# Computed binding effects of changes in an antibody Fv against the ribonuclease P protein component

Target, ribonuclease P protein component (Actinomycetota): MMPAKYRLRRRGDVAHVLSKGKKTPSGSVVLHWLPQTNSEVSQVAFTVSKKVGNSVQRHRVTRVLRHIMMTEITQLNNPKAIVVRALSNAASTPTENLKRDIQTGISKVNANV

Starting antibody, heavy chain (HC) and light chain (LC), each numbered sequentially: VH: EVQLVESGGGVVQPGRSLRLSCAASGFTFSDYFMHWVRQAPGKGPEWVAVIDDEGDEAHSADSVKGRFTISRDNSFNTLYLQMNSLGPEDTAVYYCARDPGDTPDDDEDSYRSFWGQGTLVTVSS VL: QSVLTQPPSVSGAPGQRVTISCTGSSSIKLIDGYFHWYQQLPGRAPKLLIFDANKRPSGVPDRFSGSKSGTSASLAITGLQTEDEAYYYCQSIDANKAQAVFGGGTKVTVL

In silico complex, binder last:
Amino acid sequence: MMPAKYRLRRRGDVAHVLSKGKKTPSGSVVLHWLPQTNSEVSQVAFTVSKKVGNSVQRHRVTRVLRHIMMTEITQLNNPKAIVVRALSNAASTPTENLKRDIQTGISKVNANV
Amino acid sequence: EVQLVESGGGVVQPGRSLRLSCAASGFTFSDYFMHWVRQAPGKGPEWVAVIDDEGDEAHSADSVKGRFTISRDNSFNTLYLQMNSLGPEDTAVYYCARDPGDTPDDDEDSYRSFWGQGTLVTVSS
Amino acid sequence: QSVLTQPPSVSGAPGQRVTISCTGSSSIKLIDGYFHWYQQLPGRAPKLLIFDANKRPSGVPDRFSGSKSGTSASLAITGLQTEDEAYYYCQSIDANKAQAVFGGGTKVTVL
């Protein structure tokens, strides 16, 4: 499981990032992000809405995205508060392609200083 | 300690109904997807149904679809299986199981997949 | 047609290595995302042995390991011991149908 220090837990913070954050689309996900003000490290949350699929498909997507971000969150060049929002095509996206989408998205976030 | 205790099994005639219950304790029941799995005498396990953590969606095996309904009550930490139109092919031990996909890497005892001891359903004419 | 195929039995002497295969149908990606192994001792409920193809829960000896490739997965038991004599089942999920499925099981016999 992702360590607690990397989790964006407060409901208000998640909602704030979704509503006010920059949006970086990448394949099957959109990264919503803001500079981090509440932690010395980046923090991430995930949203996988019912548009993505049935509960098993959403559960798979969430688990896979969490596992990918466990290693990829340290690749952010400056602390960010990030919400990874799954798009409807995420349910049919293989694990390796979800990983590529996250890696590509993080590169784009890093380039947008 | 994590515990799952099934009840409601017994001997019934074909065409009848039964309702199984599973009392959960020792973990935060509302955080987990839950399953029913059955095992006929001398055979391997057969997955029966799953329900998501909030009870919003449920899915079942083709062999029981339309006859069995999984449900849960998170207020009472209880999982249910309503079994209608029972036939001899439904004779099995029925296990309540916590979804193994919810097990985190860093919490060994609280997050392990856990099965109950089972309750026997016998459909006999 | 979600079917997980396992050999019906394997055997080995104490101290040896045995492997158990589990193969999904070629038209269905049953292995991607959710793949687990269970051990079932006589008269007992199945017990989780390996989750997500290769992760070992705490309390499971490190002589048990798992791997996967494509639509196929393998459970390995090294340093085989007499208490390892049991049935072993693989499990996967068909995410499109939201249905789990177990393999037919493999009996491990310790000679």

The structures and binding effects described here were all calculated; none was measured.

## HC D99E / LC D32S / LC D52W

Upon HC D99E/LC D32S/LC D52W, the complex with the target was predicted to form far less readily than with the starting design, which was kept. HC Asp99, in CDR-H3, had only grazed target His59. LC Asp32 (CDR-L1) had formed a salt bridge with target Arg60 and a hydrogen bond with Thr95, while LC Asp52 (CDR-L2) had formed a salt bridge with target Arg63. The model found no reliable placement for the candidate. Neither serine nor tryptophan carries a charge to pair with arginine, which may have contributed, but the three changes were not separated.

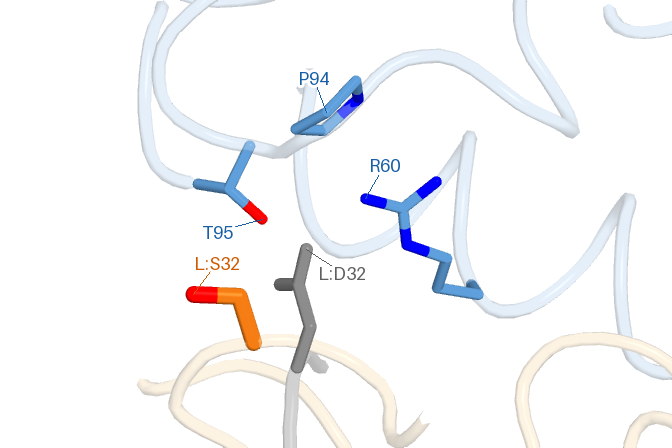
Close-up of LC D32S laid onto the earlier design's pose, with the old side chain in gray, the new one in orange and target residues Arg60, Pro94 and Thr95 in blue. Here and below, any dashes link polar atoms that lie close in one sampled model; the discussion ignores those that don't recur across predictions.

## HC G101Y / HC D106F / LC I93T / LC A95Y

Note on HC G101Y/HC D106F/LC I93T/LC A95Y: predicted binding went up, and all four changes were carried forward. In CDR-H3, HC Tyr101 now packed against target Arg63, and HC Phe106 against His67 and Met70, where the earlier residues had made only slight contact. In CDR-L3, LC Thr93 lost the packing of isoleucine on target Val56. LC Tyr95 packed on Val56, Gln57 and Arg60, and its backbone hydrogen-bonded to Asn54 and Gln57. The binder also shifted on the target, losing some CDR-L1 contacts and gaining others. The larger aromatic side chains probably offered more packing surface, though no single change can take the credit.

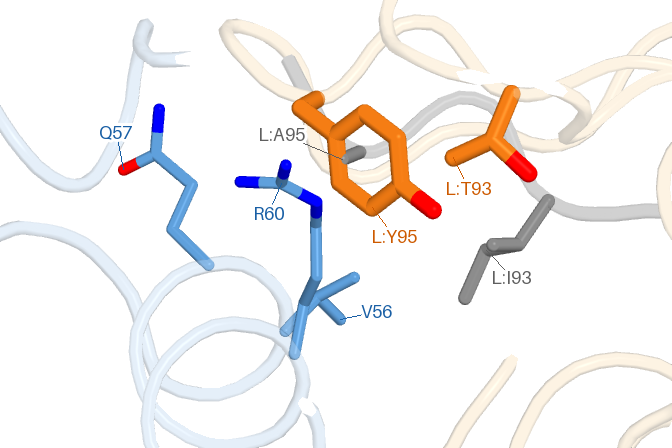
Close-up of LC A95Y and LC I93T beside target residues Val56, Gln57 and Arg60.

## HC D107E / LC K29N / LC D32S

By the model's reckoning, the HC D107E/LC K29N/LC D32S candidate was a far weaker binder than the best design so far, and it was dropped. HC Asp107 (CDR-H3) and LC Lys29 (CDR-L1) had made no steady contact with the target. LC Asp32 had been much busier: it held a salt bridge with target Arg60, packed on Pro94 and Thr95, and hydrogen-bonded to Thr95 through both that residue's side chain and its backbone. No trustworthy pose emerged for the candidate. Serine's lack of charge is a plausible cause, but the other two changes cannot be excluded.

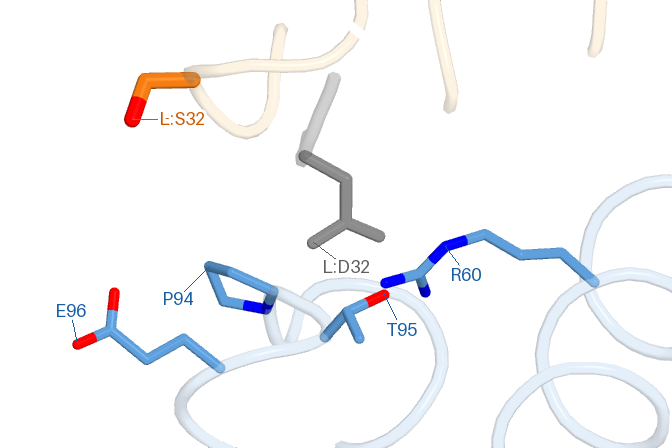
Close-up of LC D32S laid onto the earlier design's pose, near target residues Arg60, Pro94, Thr95 and Glu96.

## HC D52Y / HC Y111G / LC A98S

Upon HC D52Y/HC Y111G/LC A98S, the complex was predicted to form far less readily, and the best design so far was retained. HC Asp52 (CDR-H2) had lightly touched target Ser55, and HC Tyr111 (CDR-H3) had lightly touched Arg63. LC Ala98 (CDR-L3) had made the firmest contact of the three, packing against target Val56. The candidate could not be placed with confidence, so its new contacts are unknown. The old contacts do not show which change did the harm.

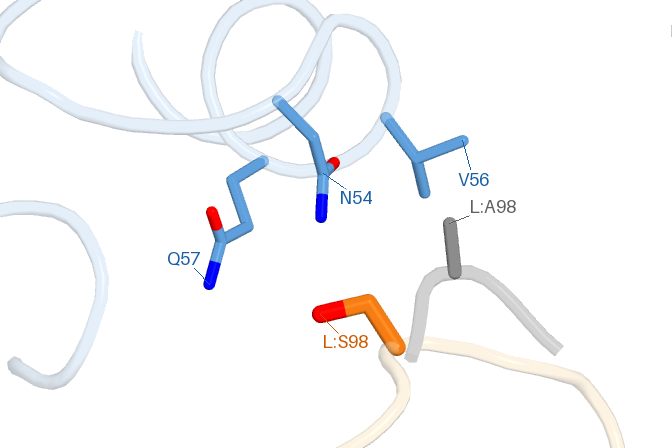
Close-up of LC A98S laid onto the earlier design's pose, near target residues Asn54, Val56 and Gln57.

## HC E57G / HC Y101R / HC D107T

Note on HC E57G/HC Y101R/HC D107T: predicted binding went down sharply, and none of the changes was kept. HC Glu57, in CDR-H2, had formed a salt bridge with target Arg58, packed on Ser55 and hydrogen-bonded to that serine's side chain and backbone. HC Tyr101 had packed on target Arg63, whereas HC Asp107 had no steady contact. The model offered no dependable pose for the candidate. Glycine has no side chain with which to replace the glutamate's contacts, a likely contributor that was not tested alone.

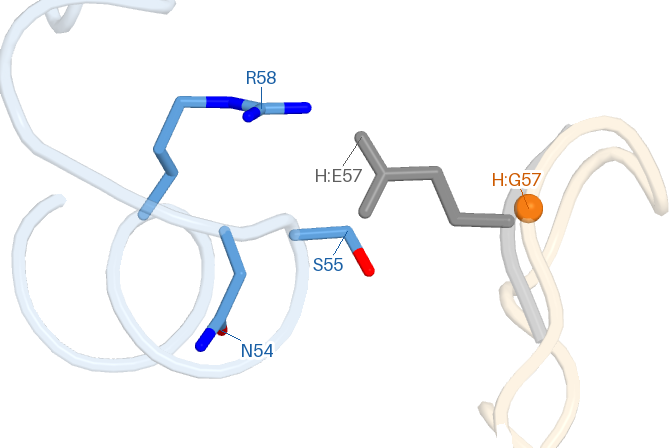
Close-up of HC E57G laid onto the earlier design's pose, near target residues Asn54, Ser55 and Arg58.

## HC D52N / HC D102P / HC F106E

By the model's reckoning, the HC D52N/HC D102P/HC F106E candidate was a stronger binder than the best design so far, and it took that place. HC Asn52 (CDR-H2) touched target Ser55 as lightly as the aspartate had. In CDR-H3, HC Asp102 had hydrogen-bonded to target His59, but HC Pro102 only brushed it. HC Phe106 had packed on target His67 and Met70, while HC Glu106 made slight contact with Met1. The direct contacts thus became fewer, and they do not explain the predicted gain.

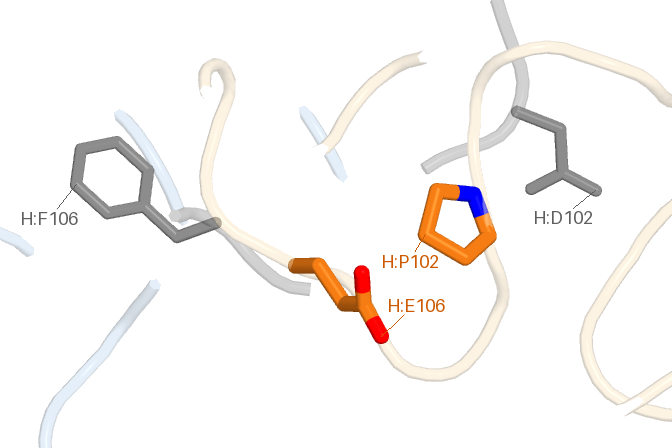
Close-up of HC F106E and HC D102P, with the old binder laid onto the new pose and no target residue close enough to be drawn.

## LC Y95D

Upon LC Y95D, the complex was predicted to form far less readily, and the tyrosine was kept. LC Tyr95, in CDR-L3, had packed on target Val56, Gln57 and Arg60, with its backbone hydrogen-bonded to Asn54 and Gln57. With aspartate there, the model no longer settled on a reliable pose. This was the only change, so the predicted loss belongs to it. Aspartate is small and lacks an aromatic ring, so it probably could not replace the tyrosine's packing, even with an arginine nearby.

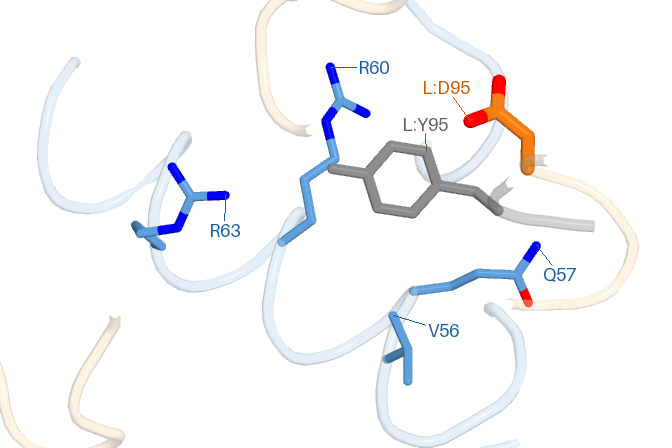
Close-up of LC Y95D near target residues Val56, Gln57, Arg60 and Arg63.

## HC P102L / LC T93D / LC Y95H

Note on HC P102L/LC T93D/LC Y95H: predicted binding went down by a large margin, and the candidate was set aside. HC Pro102 had skimmed target His59, and LC Thr93 had skimmed Val56. LC Tyr95 had again supplied the main contacts, packing on target Val56, Gln57 and Arg60 and hydrogen-bonding through its backbone to Asn54 and Gln57. No pose for the candidate could be trusted. Histidine is aromatic but smaller than tyrosine, so reduced packing may have played a part alongside the other two changes.

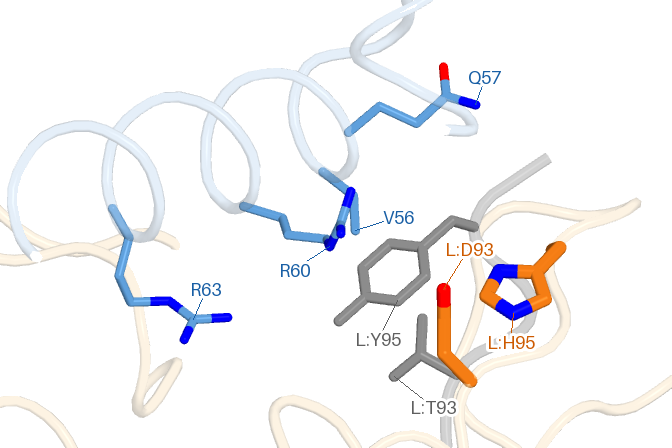
Close-up of LC Y95H and LC T93D laid onto the earlier design's pose, near target residues Val56, Gln57, Arg60 and Arg63.

## HC P102E / HC E106D / LC Y95E

By the model's reckoning, the HC P102E/HC E106D/LC Y95E candidate was a far weaker binder than the best design so far, which stood unchanged. The two CDR-H3 positions altered little: residue 102 still made slight contact with target His59, and residue 106 with Met1. The visible difference was in CDR-L3. LC Glu95 kept a backbone hydrogen bond to target Gln57 but lost the one to Asn54, along with the packing on Val56, Gln57 and Arg60. Glutamate has no ring to pack as tyrosine did, which probably contributed to the predicted loss.

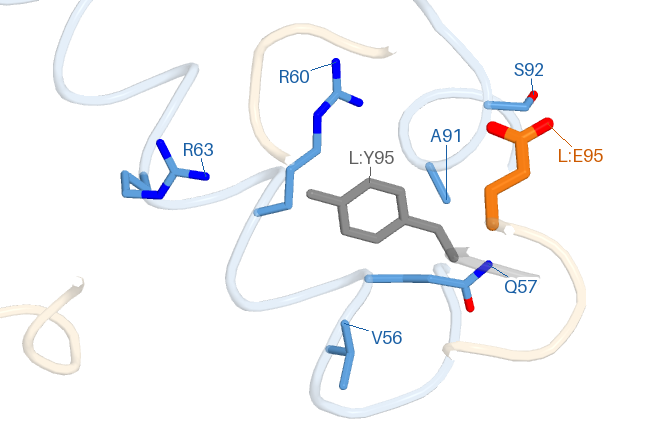
Close-up of LC Y95E near target residues Val56, Gln57, Arg60, Arg63, Ala91 and Ser92.

## HC F33I / HC D105A / HC D107E / LC Y95E

Upon HC F33I/HC D105A/HC D107E/LC Y95E, the complex was predicted to form far less readily, and no change was carried forward. HC Phe33 (CDR-H1) had packed on target Ser55, Val56 and His59. In CDR-H3, HC Asp105 had packed on target Arg66 and HC Asp107 on Met1. LC Tyr95 had made its usual contacts with Asn54, Val56, Gln57 and Arg60. The candidate had no pose firm enough to interpret. Losing two aromatic side chains at once may have cost packing, but the four effects cannot be divided.

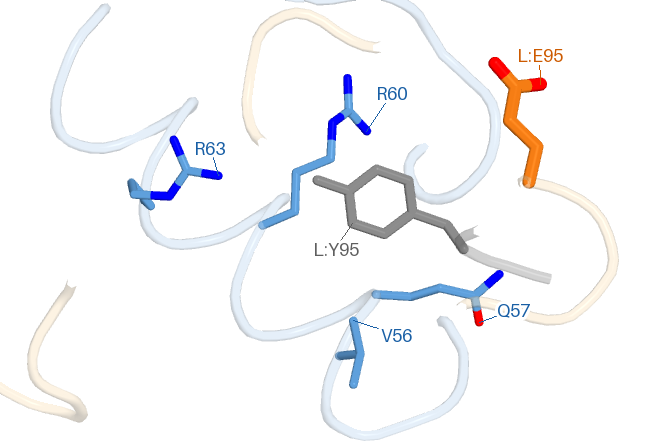
Close-up of LC Y95E laid onto the earlier design's pose, near target residues Val56, Gln57, Arg60 and Arg63.

## HC N52Q / HC Y101I / HC Y111T

Note on HC N52Q/HC Y101I/HC Y111T: predicted binding fell far below that of the best design so far, which was kept. HC Asn52 had only grazed target Ser55, and HC Tyr111 had no steady contact. HC Tyr101 had packed on target His59 and Arg63, with its backbone hydrogen-bonded to His59. The model could not position the candidate reliably. Isoleucine lacks tyrosine's hydroxyl-bearing ring, which may have mattered at residue 101, but this was not isolated.

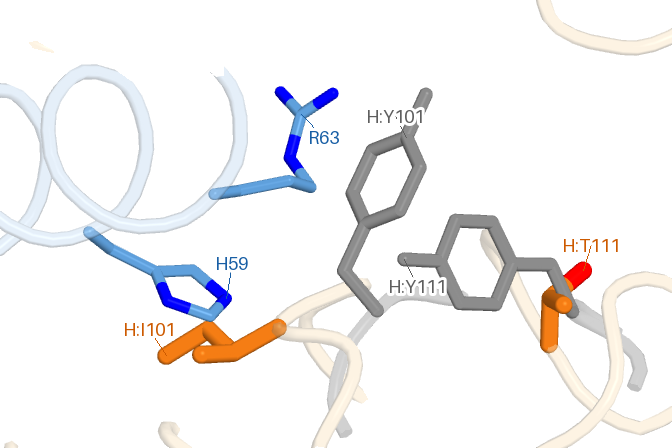
Close-up of HC Y101I and HC Y111T laid onto the earlier design's pose, near target residues His59 and Arg63.

## HC F33M / LC N96Y / LC A98S

By the model's reckoning, the HC F33M/LC N96Y/LC A98S candidate was a far weaker binder than the best design so far, and it was not adopted. HC Phe33 had packed on target Ser55, Val56 and His59. In CDR-L3, LC Asn96 had lightly touched target Asn54 and Gln57, and LC Ala98 had packed on Val56. The candidate's pose was too uncertain to show replacement contacts. Methionine is nonpolar but has no aromatic ring, a possible reason for part of the predicted loss.

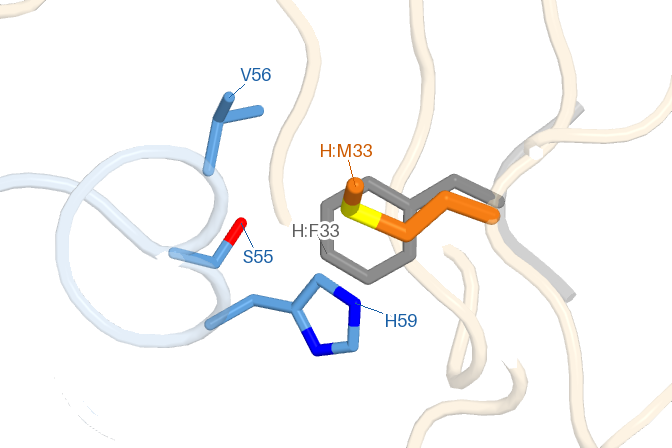
Close-up of HC F33M near target residues Ser55, Val56 and His59.

## HC P100L

Upon HC P100L, the complex was predicted to form far more readily, and the leucine was carried forward. Residue 100 lies in CDR-H3 and had no steady contact with the target before or after the change. The new contacts appeared further along the loop. The backbone of HC Thr103 hydrogen-bonded to target Arg66, while HC Asp105 packed on Met1 and its side chain hydrogen-bonded to the backbone of Met2. Proline restricts the backbone more than leucine does, so the change may have let the loop settle differently. As the only change, it accounts for the predicted gain, if not for its mechanism.

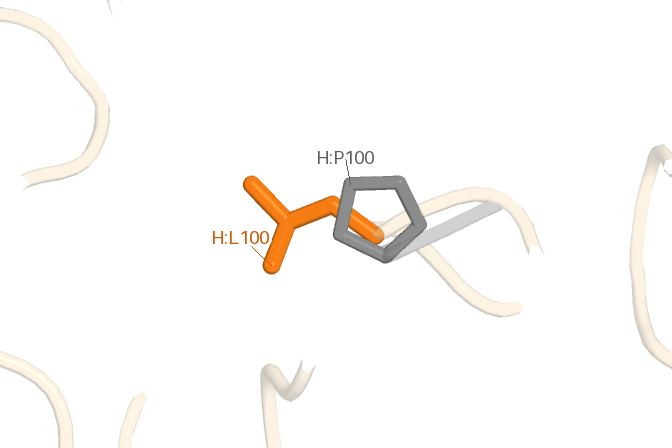
Close-up of HC P100L, with no target residue close enough to be drawn.

## HC Y101H / LC D32E / LC A98V

Note on HC Y101H/LC D32E/LC A98V: predicted binding went down greatly, and the best design so far remained in place. HC Tyr101 had packed on target Arg63 and hydrogen-bonded through its backbone to His59. LC Asp32 had held its salt bridge with target Arg60 and its contacts with Pro94 and Thr95, and LC Ala98 had packed on Val56. The model gave no convincing pose for the candidate. Glutamate keeps the negative charge of aspartate but is longer, so it may have fitted this spot less well; the other changes may equally have contributed.

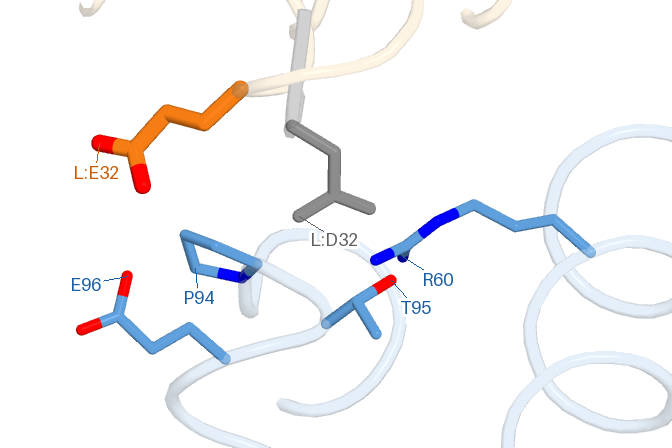
Close-up of LC D32E laid onto the earlier design's pose, near target residues Arg60, Pro94, Thr95 and Glu96.

## HC E108D / LC L30I / LC N96T

By the model's reckoning, the HC E108D/LC L30I/LC N96T candidate was a far weaker binder than the best design so far, and it was rejected. HC residue 108 (CDR-H3) moved from slight contact with target His67 to slight contact with Met1, and LC residue 30 (CDR-L1) had no steady contact in either design. LC Asn96 had hydrogen-bonded to target Gln57, but LC Thr96 only brushed Asn54 and Gln57. Elsewhere, HC Thr103 lost its bond to target Arg66, and HC Asp105 lost its contacts with Met1 and Met2. New contacts to Ser55 and Arg63, including a salt bridge from LC Asp52, did not bring a predicted gain.

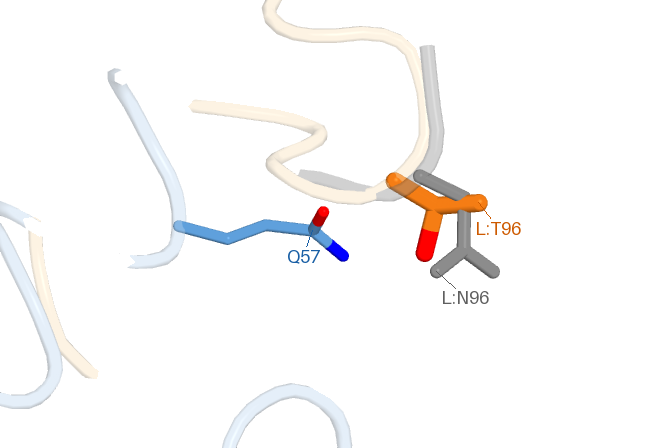
Close-up of LC N96T near target residue Gln57.

## LC L30I

Upon LC L30I, the complex was predicted to form less readily, and leucine was kept. LC residue 30 had no steady contact with the target in either form. Elsewhere, HC Asn52 gained a hydrogen bond to target Ser55 and HC Tyr101 packed on His59. Against that, the backbone of HC Thr103 lost its hydrogen bond to Arg66, and LC Asp32 no longer packed on Thr95. The predicted loss belongs to this single change, but the mixed contacts do not clearly explain it.

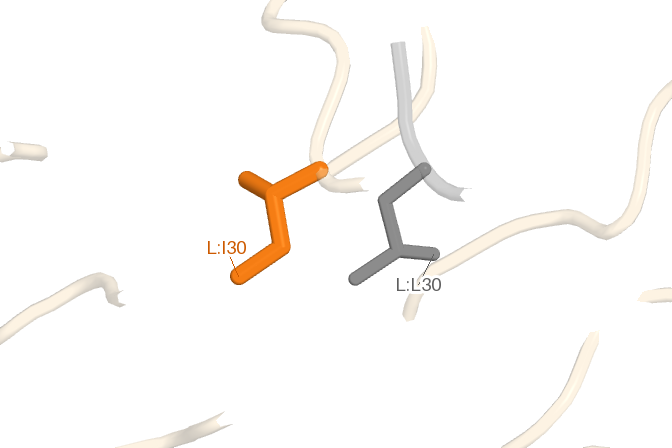
Close-up of LC L30I, with no target residue close enough to be drawn.

## Overall best design

The best design overall was the one reached with HC P100L. It also carried HC D52N, HC G101Y, HC D102P, HC D106E, LC I93T and LC A95Y, and was predicted to bind far better than the starting antibody.

Final antibody, HC and LC: VH: EVQLVESGGGVVQPGRSLRLSCAASGFTFSDYFMHWVRQAPGKGPEWVAVINDEGDEAHSADSVKGRFTISRDNSFNTLYLQMNSLGPEDTAVYYCARDLYPTPDEDEDSYRSFWGQGTLVTVSS VL: QSVLTQPPSVSGAPGQRVTISCTGSSSIKLIDGYFHWYQQLPGRAPKLLIFDANKRPSGVPDRFSGSKSGTSASLAITGLQTEDEAYYYCQSTDYNKAQAVFGGGTKVTVL

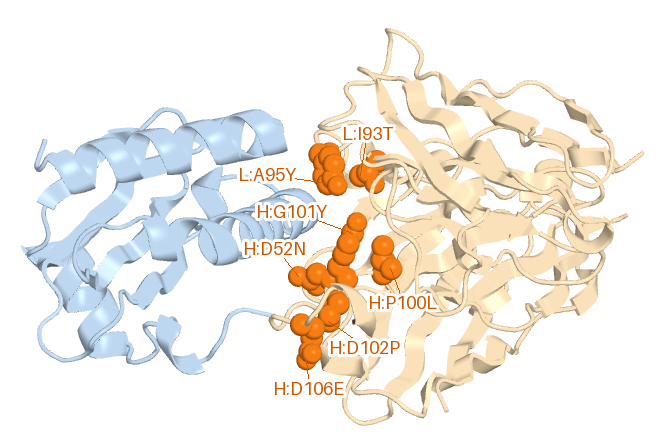
The whole final complex, with the target in pale blue, the binder in pale orange and the side chains that differ from the start as orange spheres.

## What this target wants from a binder

The predictions favored a binder that combines acidic side chains with aromatic packing on an arginine-rich surface. LC Tyr95 had the clearest support. It spanned target Val56, Gln57 and Arg60, and changing it to aspartate alone brought a large predicted loss. Histidine and glutamate also fared badly there, though always with other changes. HC Phe33, against Ser55, Val56 and His59, and HC Tyr101, against His59 and Arg63, likewise seemed to call for their aromatic side chains, but their replacements were never tested alone.

Among the acidic residues, LC Asp32 paired with target Arg60 and also contacted Pro94 and Thr95. Neither serine nor glutamate succeeded there in combination, which hints that both charge and length matter. HC Glu57 held Ser55 by hydrogen bonds, and HC Asp105 paired with Arg7 and reached Met1, Met2 and Arg66. Both are best kept acidic, with the caution that their replacements were tested only in groups. The small LC Ala98 against Val56, and LC Asn96 bonded to Gln57, also appear worth preserving on similarly mixed evidence.

Residues without direct contact deserve care too. Leucine was favored over proline at HC 100 and over isoleucine at LC 30, each in a single-change comparison. The predictions therefore advise against trading LC Tyr95 for a smaller or charged side chain, removing the acidic partners of the target's arginines, or treating a loop position as free to vary merely because it does not touch the target.